# Mutations in a minibinder against a Pedobacter MmcQ-like protein

The target was an MmcQ-like protein from Pedobacter.

Target sequence: MTPDSFRELALSFENVVETPNVNKNSFKVDEKIFITIDNVNMKAVFRLTPKEQQKFSDLDPSAIYPAQAGWGKQGWTIFELNFIEAETIEEVLKLSYCSAAPDELAAKYK

Starting binder sequence: PEKLIKKLMELQEEIDDVDEYEETAVKELIKNGVSKKYARRIVEIMIVGYLNGGVTEEDLKNVRRVFEEFEKENQ

The predicted pose of the binder on its target:
């Protein structure tokens, strides 16, 4: 999945905004960050629950692993995008969006 | 600005929820005279840094640049 394809997919969800960041891009819904992405290194950090984090990291621990420290323990998870199938990225993006979005918006994607 | 940056780092060690950290950090900057617009920009740089393995010196240069932009706009 290319950086442009990832960006288009993230923005396809209702009320998602991309926030300009000096270093890396962020995506928000309802004023909550649910993704950060480093397009140079092709790493994305997704807002997930700890249960979802465990599920996906078990698939490929070298490419899917927790962010550092307490924020990682709360479910924020690093994805090495170059080693992950587009279908998995699409699933994770939907889960991450739904964890941050208001219930009425999240319901549209469940 | 260096005092505020130090405070933002202390808050990260105390707060394990990103949304709570963002809310608390933005309020702290507003209390110290930073507009909501610039406070949110500064805090977002810190959050993205921490999520990506830590706040780098380049991240801190960018934070200081945002403080400078705020000061110039409010002169």

All structures and binding effects described here were predicted computationally, not measured at the bench.

## Round 1: L51Y

L51Y changed a leucine in the binder's third helix that packed against target Val45, Trp71 and Trp76. Predicted binding was far weaker than for the starting design, which remained the current lead. No reliable pose emerged, so new contacts could not be assigned. A rigid, polar-tipped ring may have fitted this hydrophobic site poorly.

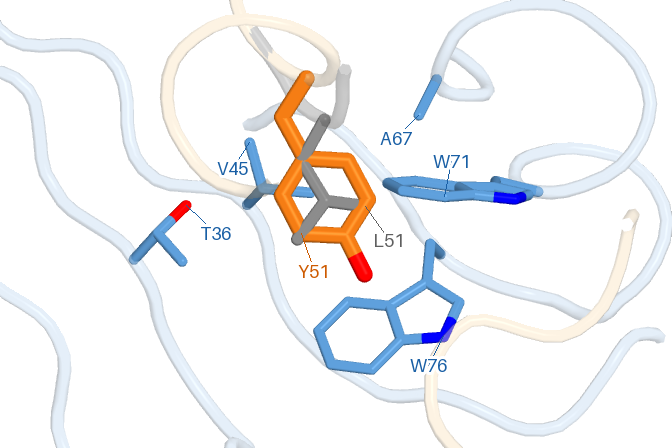
L51Y, with the old side chain in gray, the new one in orange, and target residues including Val45, Trp71 and Trp76 in blue. These views use one predicted model apiece and draw its polar contacts as dashes; only those that persist from model to model count as bonds in the text.

## Round 2: Q12F and D17Y

Binder Gln12, in helix 1, lay against target Trp71, while Asp17, in the following loop, only grazed it. Predicted affinity was essentially unchanged, and the pair was not kept. Phe12 still met Trp71, and Tyr17 packed against and hydrogen-bonded to target Gln74, but binder Asp19 lost its packing against target Lys32. Gains and losses may have cancelled.

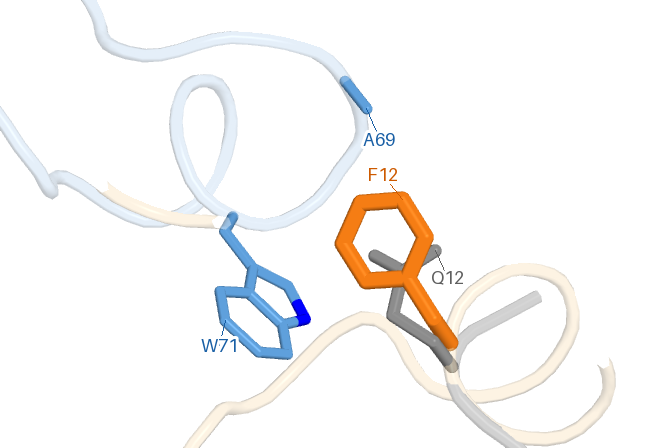
Q12F beside target Ala69 and Trp71.

## Round 3: L51A and N52Y

These mutations replaced binder Leu51 and its helix 3 neighbor Asn52, which touched target Lys24 and hydrogen-bonded to Thr36. The variant had lower predicted affinity and was dropped. Tyr52 made added contacts with target Asp38, Lys43 and Val45, but Ala51 could not reach Trp76, and the backbone hydrogen bond from binder Ile15 to target Trp71 disappeared. An underfilled hydrophobic site possibly outweighed the tyrosine's gains.

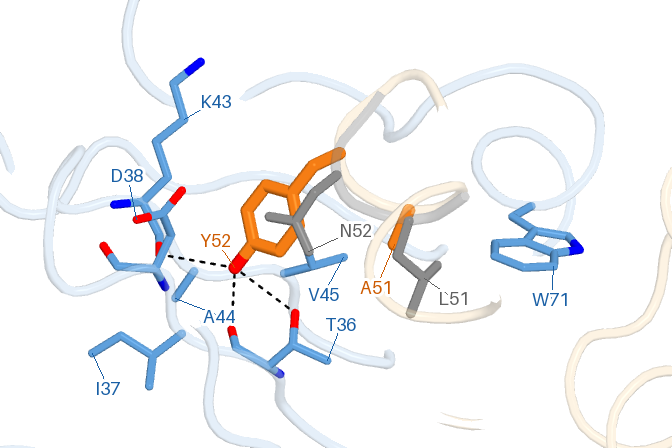
N52Y and L51A with target Thr36, Asp38, Lys43, Val45 and Trp71.

## Round 4: I15Q and L51F

Binder Ile15, in the first loop, bonded to target Trp71 through its backbone, and Leu51 lay against Val45 and the tryptophans. Predicted binding weakened, so the lead stood. Gln15 kept the backbone bond, and Phe51 additionally reached target Thr36 and Ala67. However, binder Asn52 and Glu44 lost their hydrogen bonds to target Thr36 and Ser26, suggesting that the ring displaced helix 3.

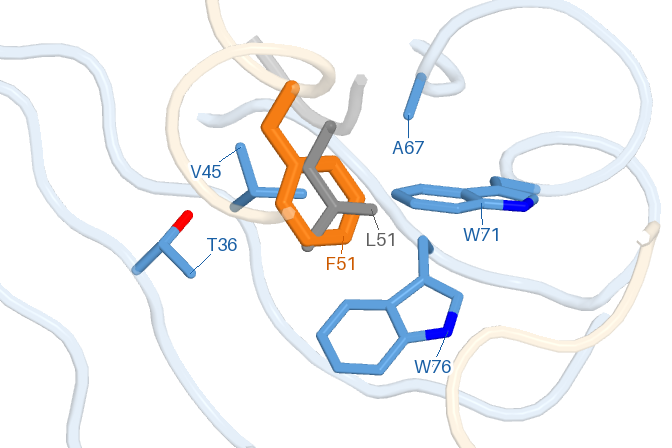
L51F among target Thr36, Val45, Ala67, Trp71 and Trp76.

## Round 5: D16V and V18W

Binder loop residue Asp16 brushed target Gly70, Trp71 and Gln74, while Val18, in helix 2, packed against Trp71 and Trp76. Predicted affinity fell, and both mutations were discarded. Val16 touched Gly70 and Trp18 met both tryptophans, but binder Ile15 and Tyr21 lost their hold on target Trp71. The bulky indole may have pushed its neighbors away.

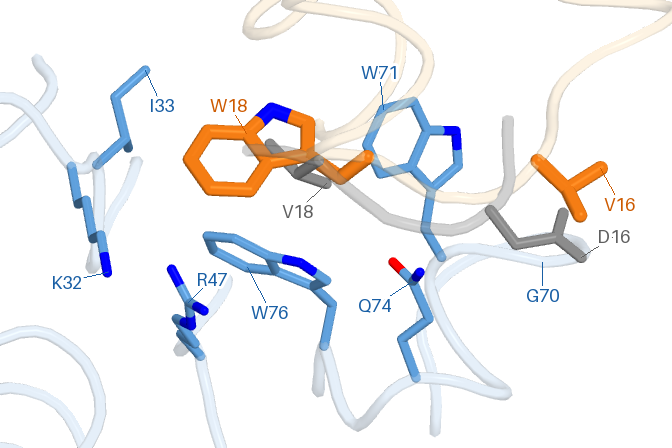
V18W and D16V near target Gly70, Trp71, Gln74 and Trp76.

## Round 6: D16Q and Y21R

The lightly engaged binder Asp16 was changed together with Tyr21, a helix 2 residue resting on target Trp71. The result was weaker predicted binding, and the lead was retained. Gln16 formed hydrogen bonds with target Gly70 and Gln74, and Arg21 still touched Trp71. Yet binder Gln12, Ile15 and Ile47 all lost contact with that tryptophan, whose enclosure apparently mattered more than the new bonds.

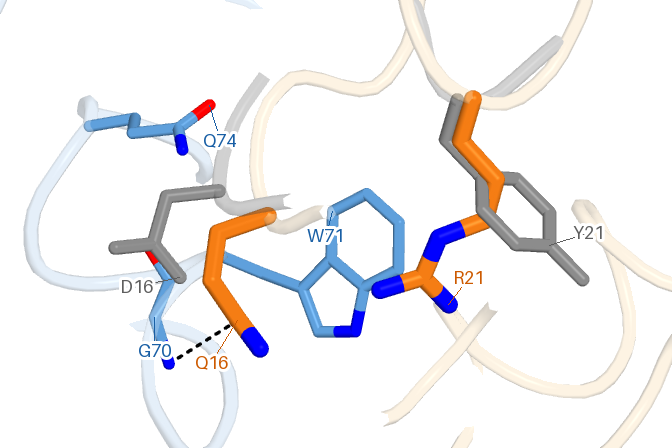
D16Q and Y21R with target Gly70, Trp71 and Gln74.

## Round 7: V18R and E44R

Binder Val18 contacted target Trp71 and Trp76. Glu44, in helix 3, hydrogen-bonded to target Thr19 and Ser26 and formed a salt bridge with Lys28. Predicted affinity dropped sharply, and the variant was set aside. The complex could not be modelled with confidence. Either arginine could have been responsible, as one put charge into a hydrophobic patch and the other put a positive group near Lys28.

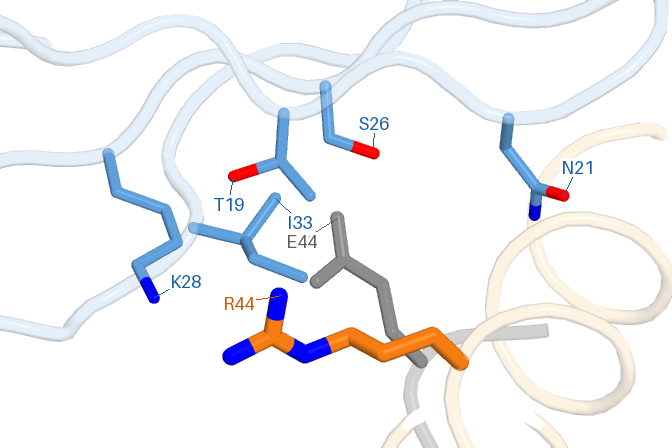
E44R near target Thr19, Asn21, Ser26, Lys28 and Ile33.

## Round 8: E28Y and D59E

Neither binder Glu28, in helix 2, nor Asp59, in helix 4, had a persistent target contact. Predicted binding was stronger, and this variant became the current lead. Tyr28 remained unengaged, whereas Glu59 touched target Val22 and formed a salt bridge with Lys24. Binder Glu44 and Val48 also picked up target Asn21. Glutamate's extra reach was a plausible cause, although the mutations were not separated.

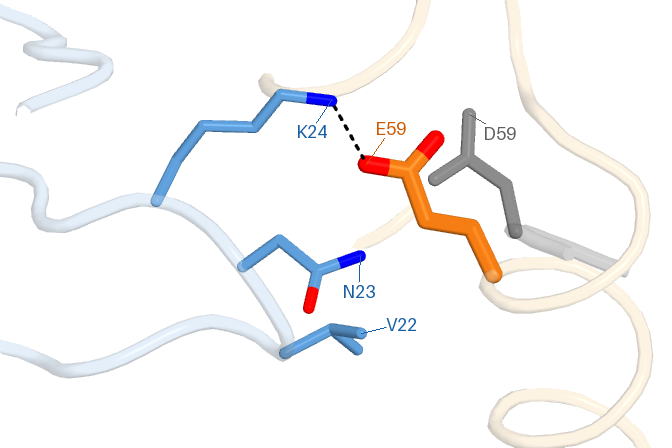
D59E beside target Val22, Asn23 and Lys24.

## Round 9: E44K and G54A

In the lead, binder Glu44 hydrogen-bonded to target Asn21 and Ser26, packed against Ile33 and paired with Lys28. Loop residue Gly54 skimmed target Gln68. The pair lowered predicted affinity and was not carried forward. Lys44 still touched Ile33 but lost the hydrogen bonds and sat close to Lys28, probably exchanging attraction for repulsion. Ala54 made no lasting contact.

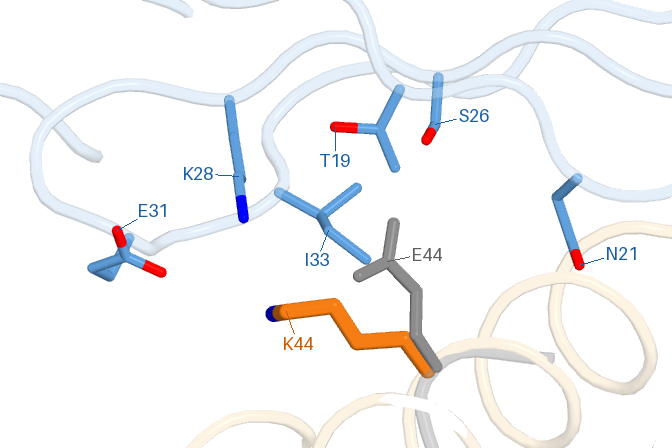
E44K with target Asn21, Ser26, Lys28 and Ile33.

## Round 10: N52Q

N52Q lengthened the binder amide that touched target Lys24 and hydrogen-bonded to Thr36. Predicted affinity was higher, making this the current lead. Gln52 preserved both interactions, added packing against target Val45 and hydrogen-bonded to the backbone of Lys43, while binder Glu44 shifted from target Asn21 to Thr19. The extra methylene seemingly let the amide bridge neighboring strands.

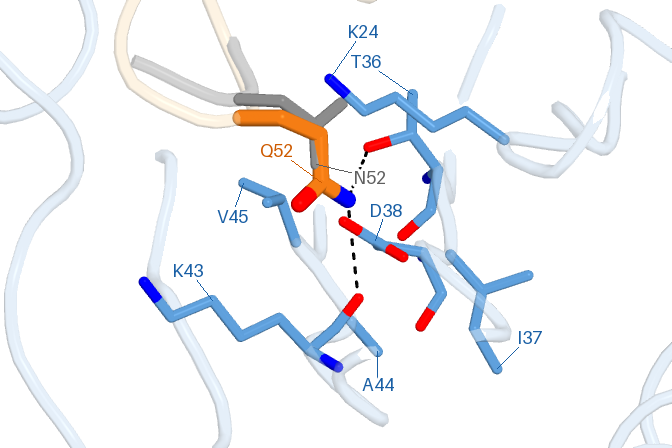
N52Q with target Lys24, Thr36, Lys43 and Val45.

## Round 11: L51F

Binder Leu51, still packed against target Val45, Trp71 and Trp76, was now changed to phenylalanine alone. Predicted binding became much weaker, and leucine stayed. Phe51 again extended to target Thr36 and Ala67, while binder Glu44 lost Ser26 and Ile33 on the target. Touching more residues did not mean fitting better, and the site appeared to suit leucine's size and branched shape.

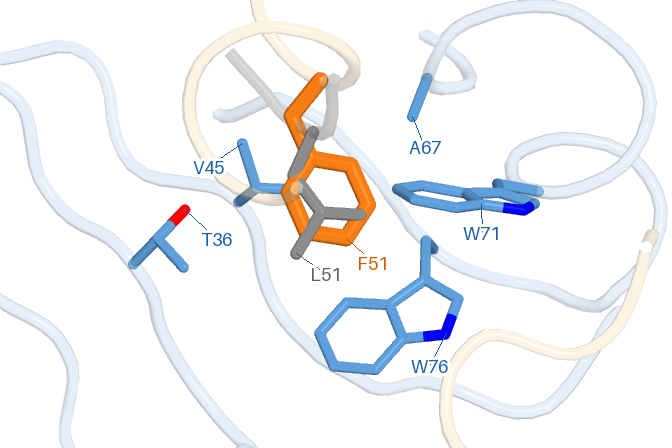
L51F surrounded by target Thr36, Val45, Ala67, Trp71 and Trp76.

## Round 12: K7R and E59D

Binder Lys7, in helix 1, had no stable target partner, and Glu59 paired with target Lys24. Predicted affinity held about level, leaving the lead unchanged. Arg7 stayed unengaged and Asp59 kept the salt bridge, although binder Gln52 lost its hydrogen bond to target Thr36. Either acid apparently sufficed in this background, which cast doubt on reach alone as the explanation for round 8.

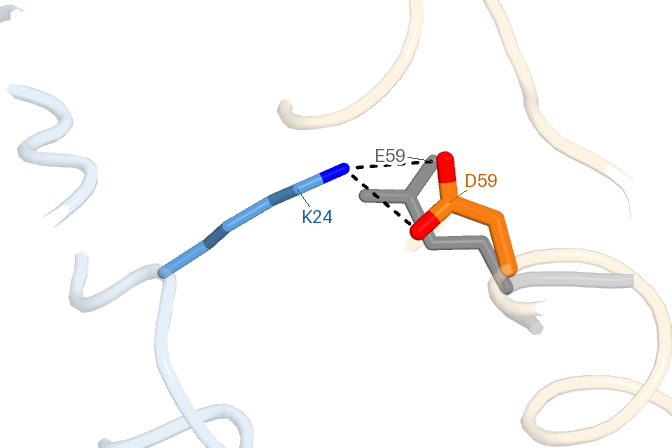
E59D beside target Lys24.

## Round 13: D17R and Y21W

Binder Asp17 made glancing contact with target Trp71, and Tyr21 packed against it. The variant was predicted to bind more weakly and was dropped. Arg17 hydrogen-bonded to target Gln74 and Trp21 stayed on Trp71, but the salt bridge between binder Arg40 and target Glu31 vanished, as did binder Asp19's packing against target Lys32. A larger ring or reversed charge may have shifted the binder.

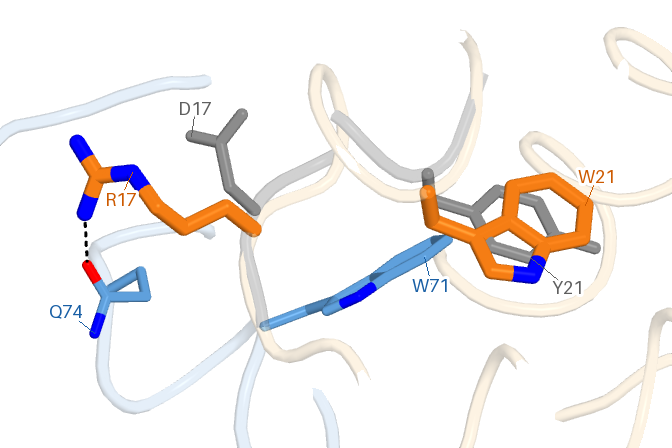
D17R and Y21W near target Trp71 and Gln74.

## Round 14: E44N and N62E

Binder Glu44 touched target Thr19 and Ile33, hydrogen-bonded to Ser26 and paired with Lys28. Asn62, in helix 4, brushed target Asn21 and Val22. Predicted binding strengthened, and the variant took over as the current lead. Asn44 kept Thr19 and Ser26, while Glu62 only grazed Asn21. Binder Glu22 now paired with target Lys28, and binder Ile45 and Leu51 gained target Asn21 and Thr36, respectively. A smaller residue 44 may have let helix 3 settle closer, though neither mutation was tested alone.

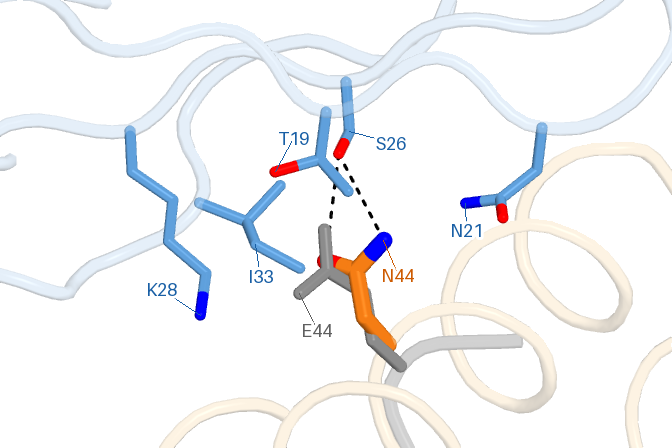
E44N with target Thr19, Asn21, Ser26 and Lys28.

## Round 15: Q52N and G53H

Binder Gln52 contacted target Lys24, Thr36, Lys43 and Val45, and the adjacent loop residue Gly53 lightly touched target Gln68. Predicted affinity was far lower, so neither mutation was kept. His53 hydrogen-bonded to Gln68, but Asn52 lost Lys43 and Val45, and the bridge from binder Arg40 to target Glu31 broke. The shorter amide probably contributed, as round 10 suggested, and replacing glycine may also have strained the loop.

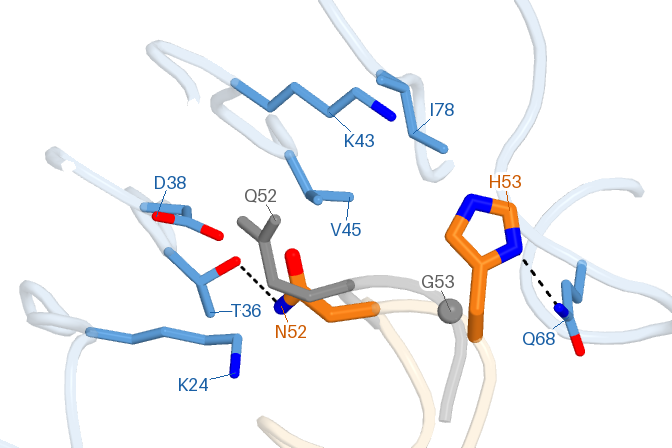
Q52N and G53H with target Thr36, Lys43, Val45 and Gln68.

## Round 16: N44Y

N44Y enlarged the binder residue that touched target Thr19 and hydrogen-bonded to Ser26. Weaker predicted binding followed, and asparagine was retained. Tyr44 kept those partners and spread across target Asn21, Lys28 and Ile33. However, binder Glu22 lost its bridge to target Lys28, and binder Ile45 left target Asn21. The ring may have crowded out these interactions.

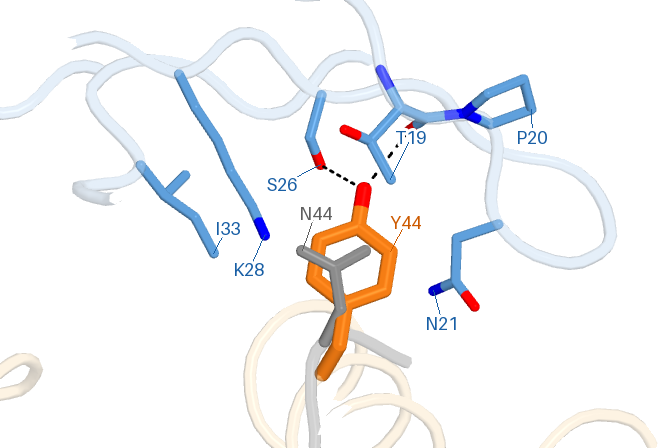
N44Y among target Thr19, Asn21, Ser26, Lys28 and Ile33.

## Round 17: L51N and E62M

Binder Leu51 packed against target Thr36, Val45, Trp71 and Trp76, whereas Glu62 scarcely reached target Asn21. Predicted affinity declined, and the lead stood. Met62 packed against Asn21 and Asn51 hydrogen-bonded to Thr36, but Asn51 no longer met Trp76. A hydrogen bond was probably poor compensation for placing an amide in a hydrophobic site.

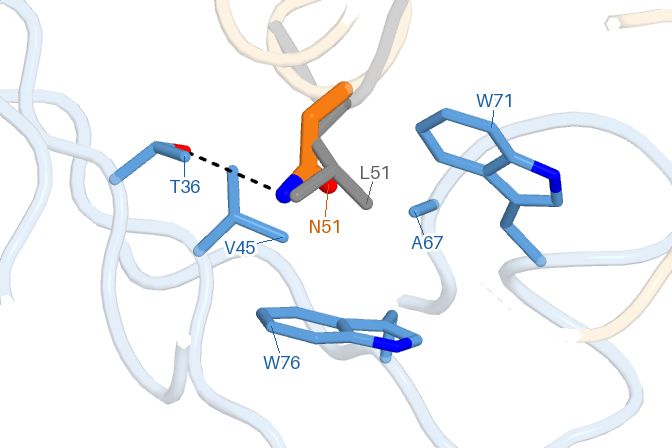
L51N with target Thr36, Val45, Trp71 and Trp76.

## Round 18: I47M

Binder Ile47, in helix 3, lay against target Ile33 and Trp71. Predicted binding was about the same with methionine, which was not adopted. Met47 kept Ile33 but lost Trp71, while binder Tyr50 gained target Gln68. The position seemed to tolerate another aliphatic shape.

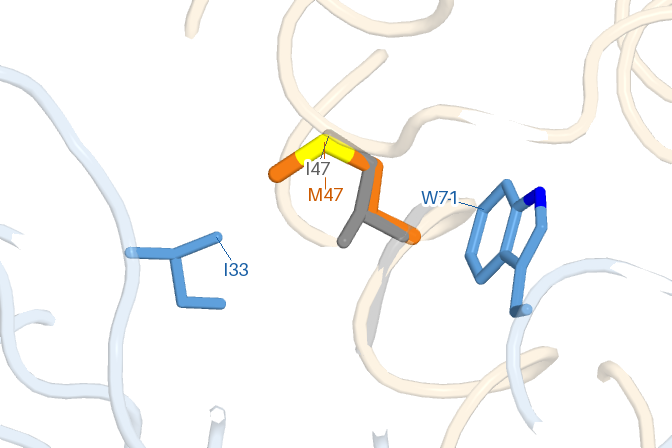
I47M beside target Ile33 and Trp71.

## Final design

The best design was the round 14 lead, carrying E28Y, E44N, N52Q, D59E and N62E. Its predicted affinity was much higher than that of the starting binder, and its interface was modelled with confidence.

Final binder sequence: PEKLIKKLMELQEEIDDVDEYEETAVKYLIKNGVSKKYARRIVNIMIVGYLQGGVTEEELKEVRRVFEEFEKENQ

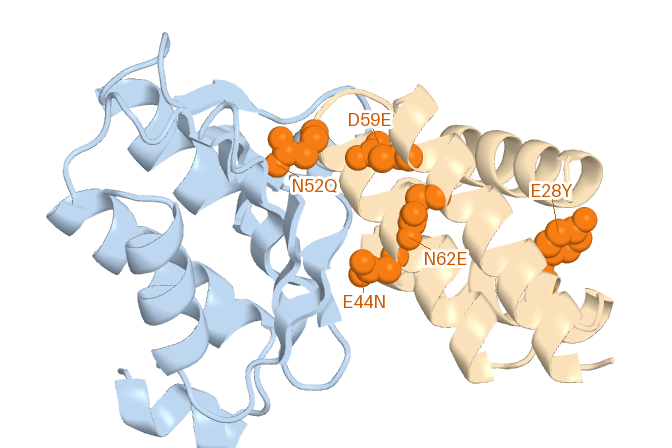
The whole final complex, with the target in pale blue, the binder in pale orange and side chains differing from the start as orange spheres.

## What the predictions favored

The predictions favored enclosing target Trp71 with binder Gln12, Val18, Tyr21, Ile47, Tyr50 and Leu51, supported by the backbone hydrogen bond from Ile15. Position 51, which also covered target Val45 and Trp76, called for a medium-sized aliphatic residue, since every aromatic, small or polar replacement came with weaker predicted binding. Valine at 18 and tyrosine at 21 were best left in place, although their replacements were only tested in pairs. Position 47 accepted isoleucine or methionine.

Along the target's strands, the favored residues were a glutamine at binder position 52, long enough to link target Thr36 and Lys43, and a compact polar residue at 44, facing target Thr19 and Ser26. Either acid at 59 could pair with target Lys24. Binder Asp19, Glu22 and Arg40 supplied further salt bridges to target Arg47, Lys28 and Glu31, respectively.

The predictions argued against positive charge at binder position 44, rings at 44 or 51, and new peripheral contacts gained at the expense of the packing around target Trp71.